Designing a minibinder against a SprT-like domain-containing protein

The binder covers a surface made of helices and loops on a SprT-like domain-containing protein from the Parcubacteria group. On one side, a helix runs into a loop of leucines and lysines. On the other, a helix presents histidine, glutamates and nonpolar side chains.

Target sequence: MIKYRYNLIKDLKNHIDVLMSLRELKKLPVTIHYPNPWETLKLIFIRPKIDYQCDKDITCYWKSAGTGGSYFPPDEIYVCPRETSYTVEEIVKHEIIHLEHEHEVQGMTHEEKEAYIISKENS

The starting design is a helical minibinder of 80 residues: SSREYNALKLLLNEALKGNEEATEQFKEQIAETDDEEILLGIAQEIARPKNKELLELFYEVAKEKGNEKVAERVEEYLSQ

Modelled complex:
Amino acid sequence: MIKYRYNLIKDLKNHIDVLMSLRELKKLPVTIHYPNPWETLKLIFIRPKIDYQCDKDITCYWKSAGTGGSYFPPDEIYVCPRETSYTVEEIVKHEIIHLEHEHEVQGMTHEEKEAYIISKENS
Amino acid sequence: SSREYNALKLLLNEALKGNEEATEQFKEQIAETDDEEILLGIAQEIARPKNKELLELFYEVAKEKGNEKVAERVEEYLSQ
């Protein structure tokens, strides 16, 4: 079962991580759209229909900034619903599959791990 | 570092939207990035949406730097 939640403190930490990541850039970054409180309020009501059965109880935290998704074992995922390259459903499924296969990909490079997870999505 | 990867991914997301300024900054940033694992991961992120223009840009930068492993991997993505 997937629970969808918004936690202000977790999202503020996410914003800090985004800002700290931007400091790695050699030049001032291009303007990255930063959400206002109204945009943040709207995202907390998103409830995607996931065509994927998951045996674990998963908590999905909404992120208002940053990149598509991430996972935190054993049972948490973090998803930015404003990602434009992939649907929210695709991101949620991808991160759940990461959680399910975490122990199988130890020792893999990031590229190898992502290829493995994508192969599991298609099986 | 994971922050370096995330910075490149943020720039890539803007470049994928067609932002020309982001594309130039992305080019400059990957030219300064020495971590091969990060570069391979970013190349994979460009390959997923099959953006040939950015893959060609990435290939040119990798060849200029003499990074043969990255250049070979990008060439493989371009052939798909």
């Amino acid at each position: 079962m997937i629970k969808y939640r918004y936690n202000l403190i977790k999202d503020l930490k996410n914003h800090i991580d985004v800002l700290m990541s931007l400091r790695e850039l050699k030049k001032l970054p291009v303007t990255i759209h930063y959400p206002n409180p109204w945009e943040t309020l709207k995202l907390i009501f998103i409830r995607p229909k996931i065509d994927y059965q998951c045996d674990k109880d998963i908590t999905c935290y909404w992120k208002s900034a940053g990149t598509g998704g991430s996972y935190f074992p054993p049972d948490e995922i973090y998803v930015c619903p404003r990602e434009t390259s992939y649907t929210v459903e695709e991101i949620v499924k991808h991160e759940i599959i990461h959680l399910e296969h975490e122990h199988e990909v130890q020792g893999m490079t990031h590229e190898e791990k992502e290829a493995y997870i994508i192969s599991k999505e298609n099986s | 570092s994971s922050r370096e990867y995330n910075a490149l991914k943020l720039l890539l997301n803007e470049a994928l939207k067609g932002n020309e300024e982001a594309t130039e900054q992305f080019k400059e940033q990957i030219a300064e990035t020495d971590d091969e694992e990060i570069l391979l991961g970013i190349a994979q992120e460009i390959a997923r949406p099959k953006n040939k223009e950015l893959l060609e840009l990435f290939y040119e930068v990798a060849k200029e730097k003499g990074n043969e492993k990255v250049a070979e991997r990008v060439e493989e993505y371009l052939s798909q």

All structures and binding effects here come from computation, and none is measured. Each round changes the current lead, initially the starting design, and is compared with it. Changes always refer to the binder.

1. What does Q25N/L40A do? The pair is predicted to be harmless but brings no gain, so the starting design stays. In binder helix 2, Q25 hydrogen-bonds to the backbone of target L28 and rests against P29, while the shorter asparagine only grazes P29. Position 40 hardly reaches target E111 with either side chain.

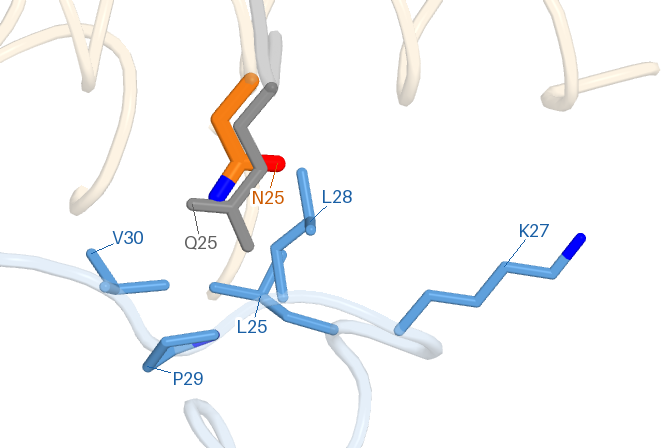
Q25N beside target L25, K27, L28, P29 and V30, with the old side chain gray, the new one orange and target residues blue. These views use one predicted model apiece and draw its polar contacts as dashes; the text follows the consensus of the predictions, so the two can differ.

2. How does Y5V fare in helix 1? It underperforms in silico and is dropped. The tyrosine lies against target H110 and hydrogen-bonds to it, whereas valine makes no lasting contact. Binder R48 also loses its hydrogen bond to target Y86. Either loss may contribute.

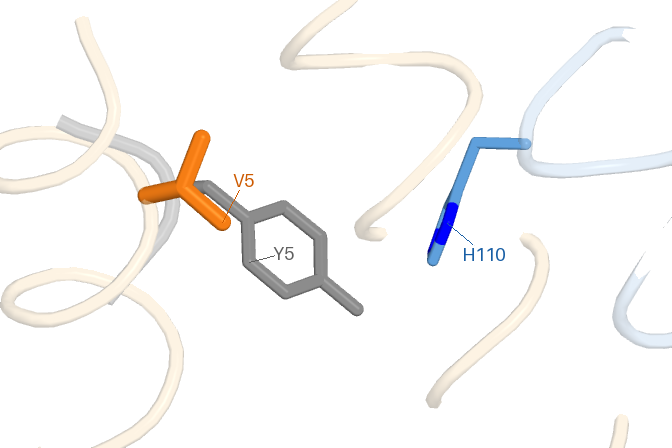
Y5V with target H110.

3. What follows from Q29M in helix 2? This change is predicted to be harmful and is not kept. Glutamine hydrogen-bonds to the backbone of target E24 and K26, and methionine retains only the contact with L25. Exposed backbone at the end of a target helix probably favors a polar partner.

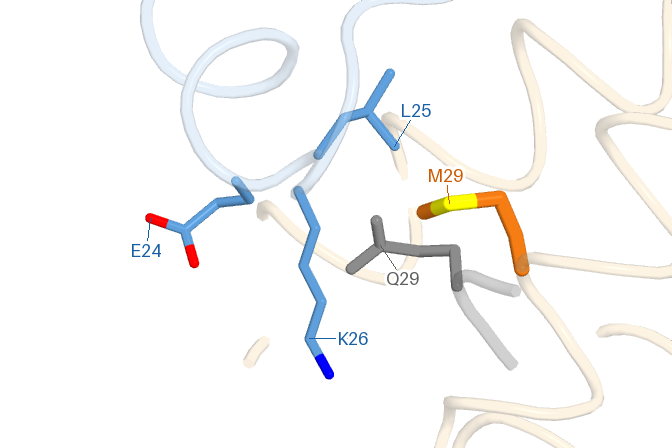
Q29M with target E24, L25 and K26.

4. What about Q44I in helix 3? It outperforms the starting design in silico and becomes the current lead. Glutamine contacts target E111 and hydrogen-bonds to its backbone. Isoleucine gives up that bond but sits against E111, E114, A115 and I118, and binder L40 now meets E111 too. Covering the nonpolar parts of this target helix seems to be worth more than the hydrogen bond.

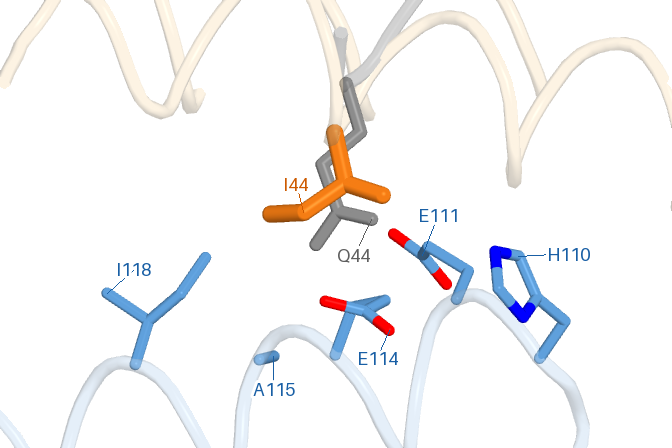
Q44I with target H110, E111, E114, A115 and I118.

5. How does Q25S/R73M compare? The pair underperforms in silico and is set aside. Q25, which in the current lead hydrogen-bonds to target T31, gives way to a serine bonded to the backbone of K27. In binder helix 5, methionine loses the salt bridge and close contact that R73 has with target E111. This round cannot separate the two effects.

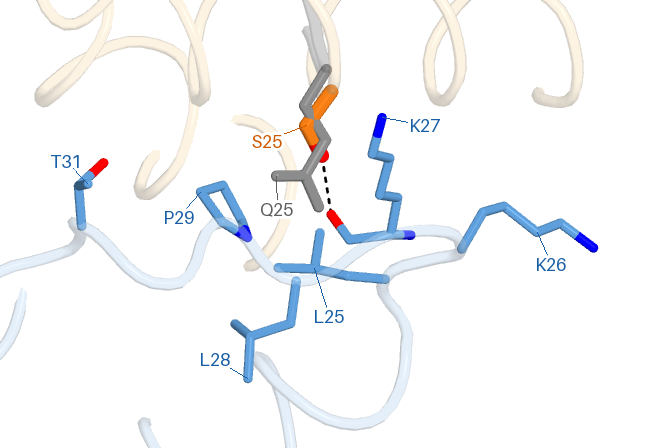
Q25S with target L25, K26, K27, L28, P29 and T31.

6. And R73M on its own? It is predicted to be harmful, so arginine stays. Again the salt bridge to target E111 disappears, and binder E21 loses contact with target T31. The acidic E111 likely needs a positive partner, and this change could suffice to explain round 5.

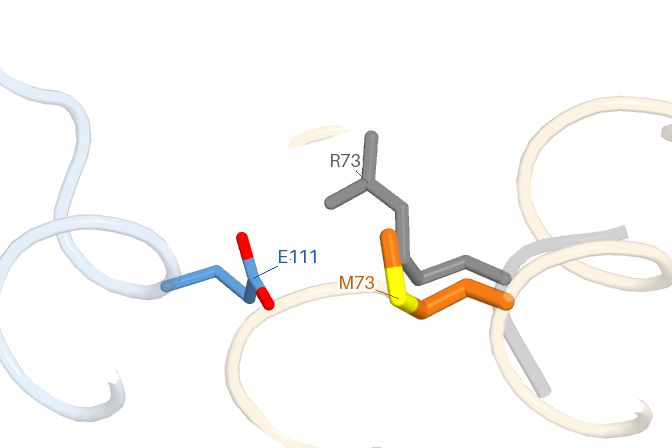
R73M with target E111.

7. What happens with Q29R/E32D? The pair performs about as well as the current lead in silico and is not adopted. Q29 now only brushes the target, while arginine hydrogen-bonds to the backbone of target E24 and lies against L25. The shorter D32 loses the salt bridge to target K26, and binder E28 loses its bridge to K27. Gains and losses may cancel.

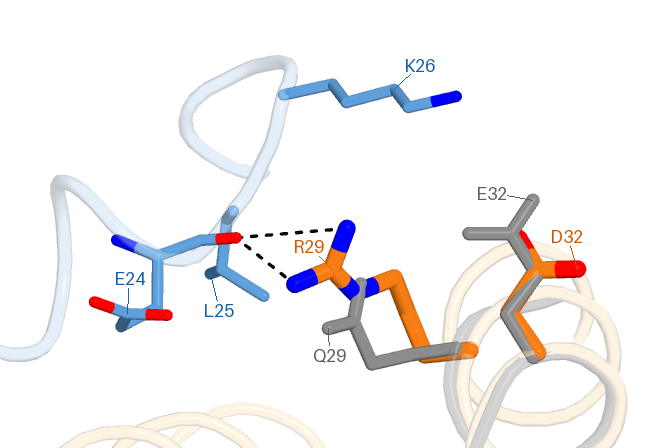
Q29R and E32D with target E24, L25 and K26.

8. What comes of the charge reversals K17E/E45K? Together they are predicted to be harmful and are discarded. E17 keeps the contact with target T84 and adds a hydrogen bond. K45 removes a like-charge pairing with target E114 and forms a backbone hydrogen bond with Y86. However, binder R48 loses its contact with target Y86 and its hydrogen bond to H94, which may outweigh these gains.

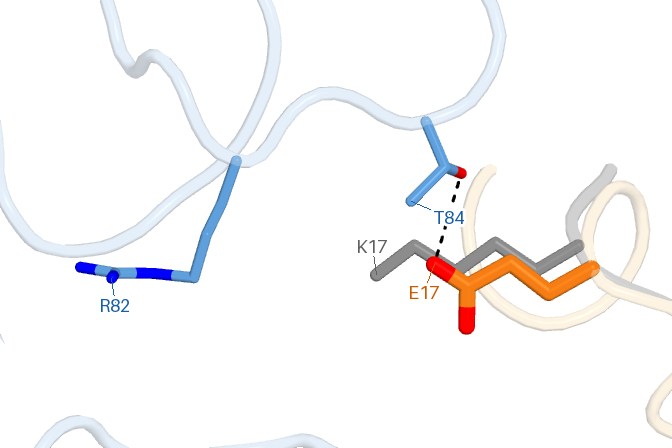
K17E with target R82 and T84.

9. Does N13K in helix 1 matter? It is predicted to be harmless, with no advantage, and the current lead stands. Asparagine only skims target E83, while the longer lysine hydrogen-bonds to the backbone of G66. Binder E21 loses contact with target T31. An extra hydrogen bond evidently need not improve a design.

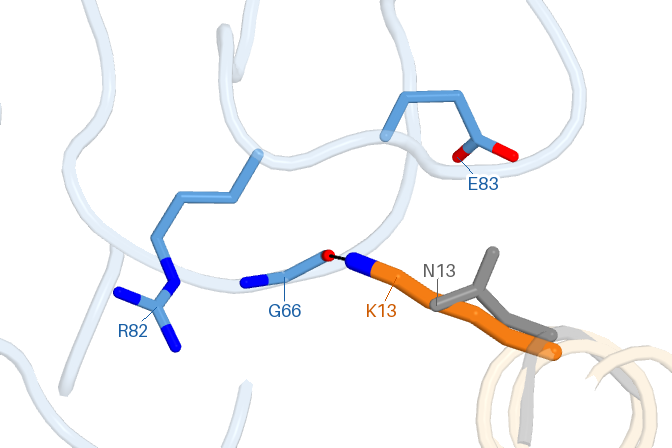
N13K with target G66, R82 and E83.

10. Where does E4L/Q29E leave the design? It outperforms the current lead in silico and takes its place, carrying Q44I along. Binder E4 hardly meets target E24, whereas leucine rests against it and removes a nearby negative charge. E29 replaces glutamine's faint contacts, settling against target L25 and K26 and hydrogen-bonding to the backbone of K26 and K27. A carboxylate plausibly suits backbone NH groups in a lysine-bearing loop, but neither change is tested alone, so they share the credit.

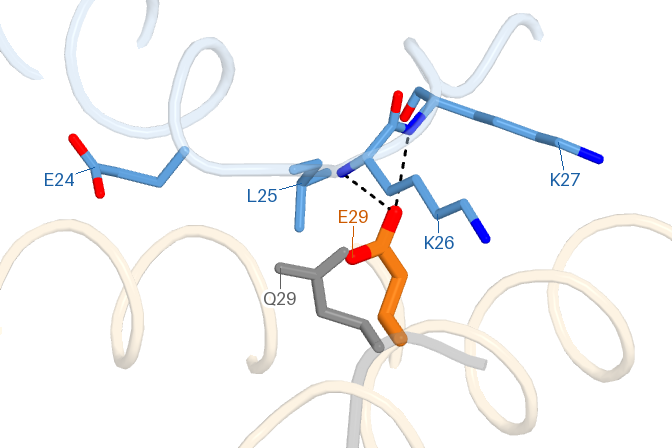
Q29E with target E24, L25, K26 and K27.

11. What is the effect of I44M? Methionine underperforms in silico, and isoleucine is retained. The new side chain still meets target E111, E114 and A115 but misses I118, and binder L40 loses contact with E111. Both residues are hydrophobic, so shape probably matters, with the branched isoleucine fitting more closely.

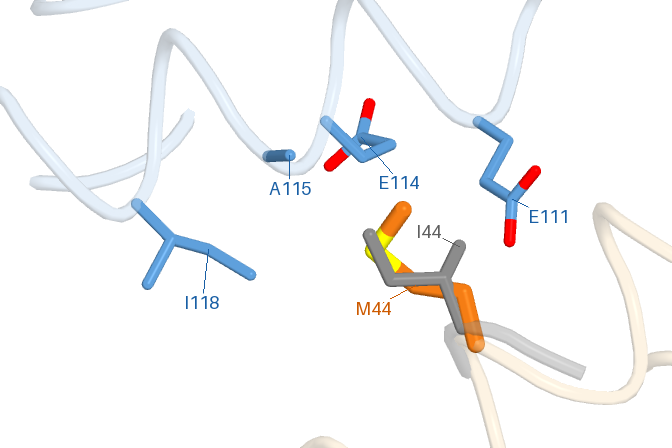
I44M with target E111, E114, A115 and I118.

12. How does E14V in helix 1 turn out? The swap is predicted to be harmless, though it offers nothing to carry forward. Glutamate lies against target T31 and I32, and valine reaches only I32. Binder L11 also loses contact with target L25. The charge at position 14 appears dispensable.

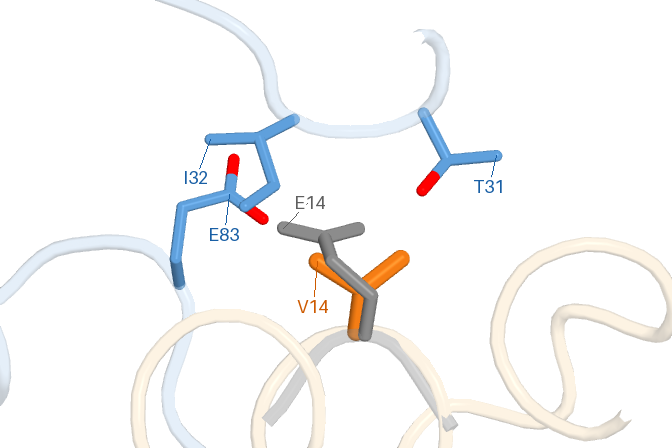
E14V with target T31, I32 and E83.

13. What does T33V/E45D bring? In silico it is level with the current lead, which stays. Binder position 33 lies in a loop and has no lasting target contact either way. E45 sits near the like-charged target E114, while the shorter aspartate just brushes H110. Easing that apparent repulsion brings no visible benefit.

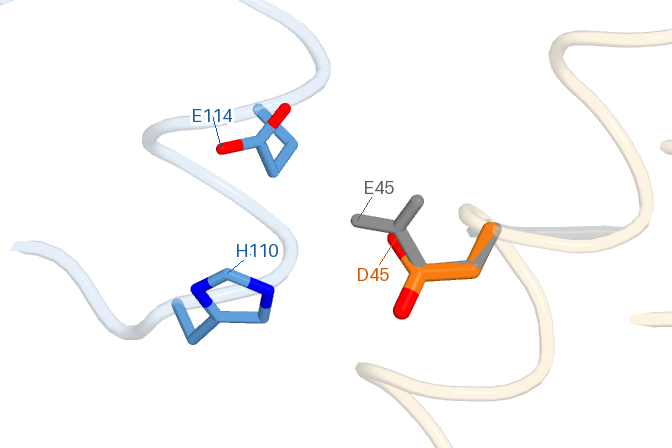
E45D with target H110 and E114.

14. What about Y5F/L8F in helix 1? The pair is predicted to be neutral and is not taken up. F5 loses tyrosine's hydrogen bond and contact with target H110, while F8 rests against target L25, which leucine scarcely reaches. The new contact may offset the loss, or the H110 contact may matter less than round 2 suggests.

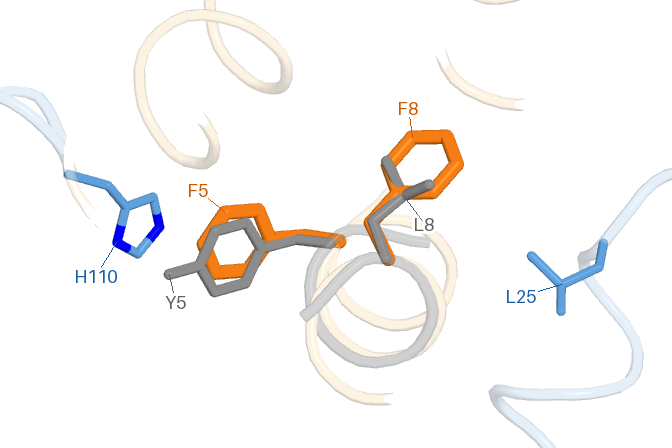
Y5F and L8F with target L25 and H110.

15. How does E45K do by itself? It underperforms in silico, so glutamate remains. Lysine trades the like-charge pairing with target E114 for a salt bridge to E83 and a backbone hydrogen bond with Y86. Yet binder R48 loses its hold on target H94, echoing round 8, and binder L11 parts from target L25. A positive charge one helical turn from R48 may displace that arginine.

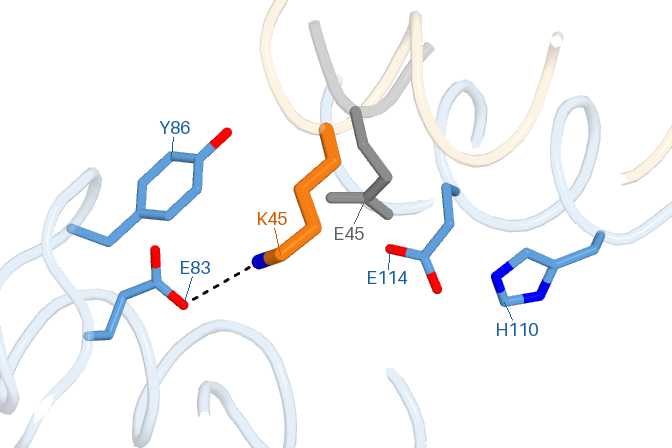
E45K with target E83, Y86, H110 and E114.

16. Does S1Q at the binder's N-terminus make a difference? It is predicted to be harmless but no better, and the current lead is kept. Serine has no lasting target contact, while glutamine lies against target H110 and hydrogen-bonds to it. A flexible chain end may gain little from such a contact.

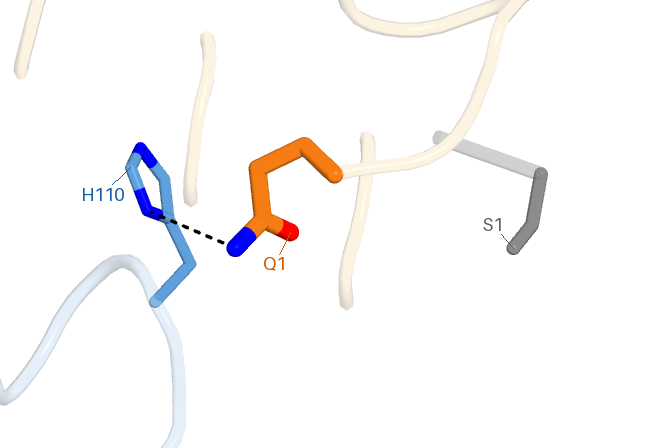
S1Q with target H110, the old binder overlaid on the new pose.

The best design overall is E4L/Q29E/Q44I, from round 10. It outperforms the starting design by a large margin in silico, and its interface is predicted with confidence.

Final sequence: SSRLYNALKLLLNEALKGNEEATEQFKEEIAETDDEEILLGIAIEIARPKNKELLELFYEVAKEKGNEKVAERVEEYLSQ

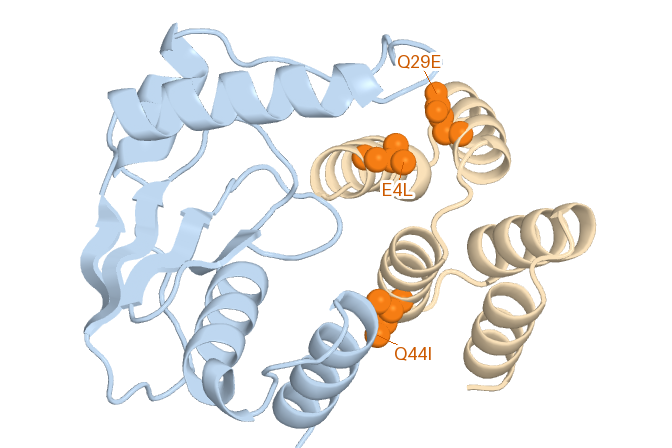
The whole final complex, with the target pale blue, the binder pale orange and side chains that differ from the start as orange spheres.

For the target helix bearing E111, A115 and I118, the predictions favor a branched hydrophobic side chain at binder position 44, with isoleucine ahead of glutamine and methionine. They also favor a positive partner for target E111, supplied by binder R73. Binder R48, which meets target Y86, H94, I118 and E121, seems worth leaving undisturbed.

Around target E24 to K27, the predictions favor leucine at binder position 4 together with glutamate at 29, a polar side chain able to bond to the loop's backbone. Position 5 does well as tyrosine and tolerates phenylalanine, at least alongside L8F.

The changes predicted to be harmful, and so best avoided, are valine at binder position 5, methionine at 29, 44 or 73, and lysine at 45, even though that lysine looks like a good charge match for the target.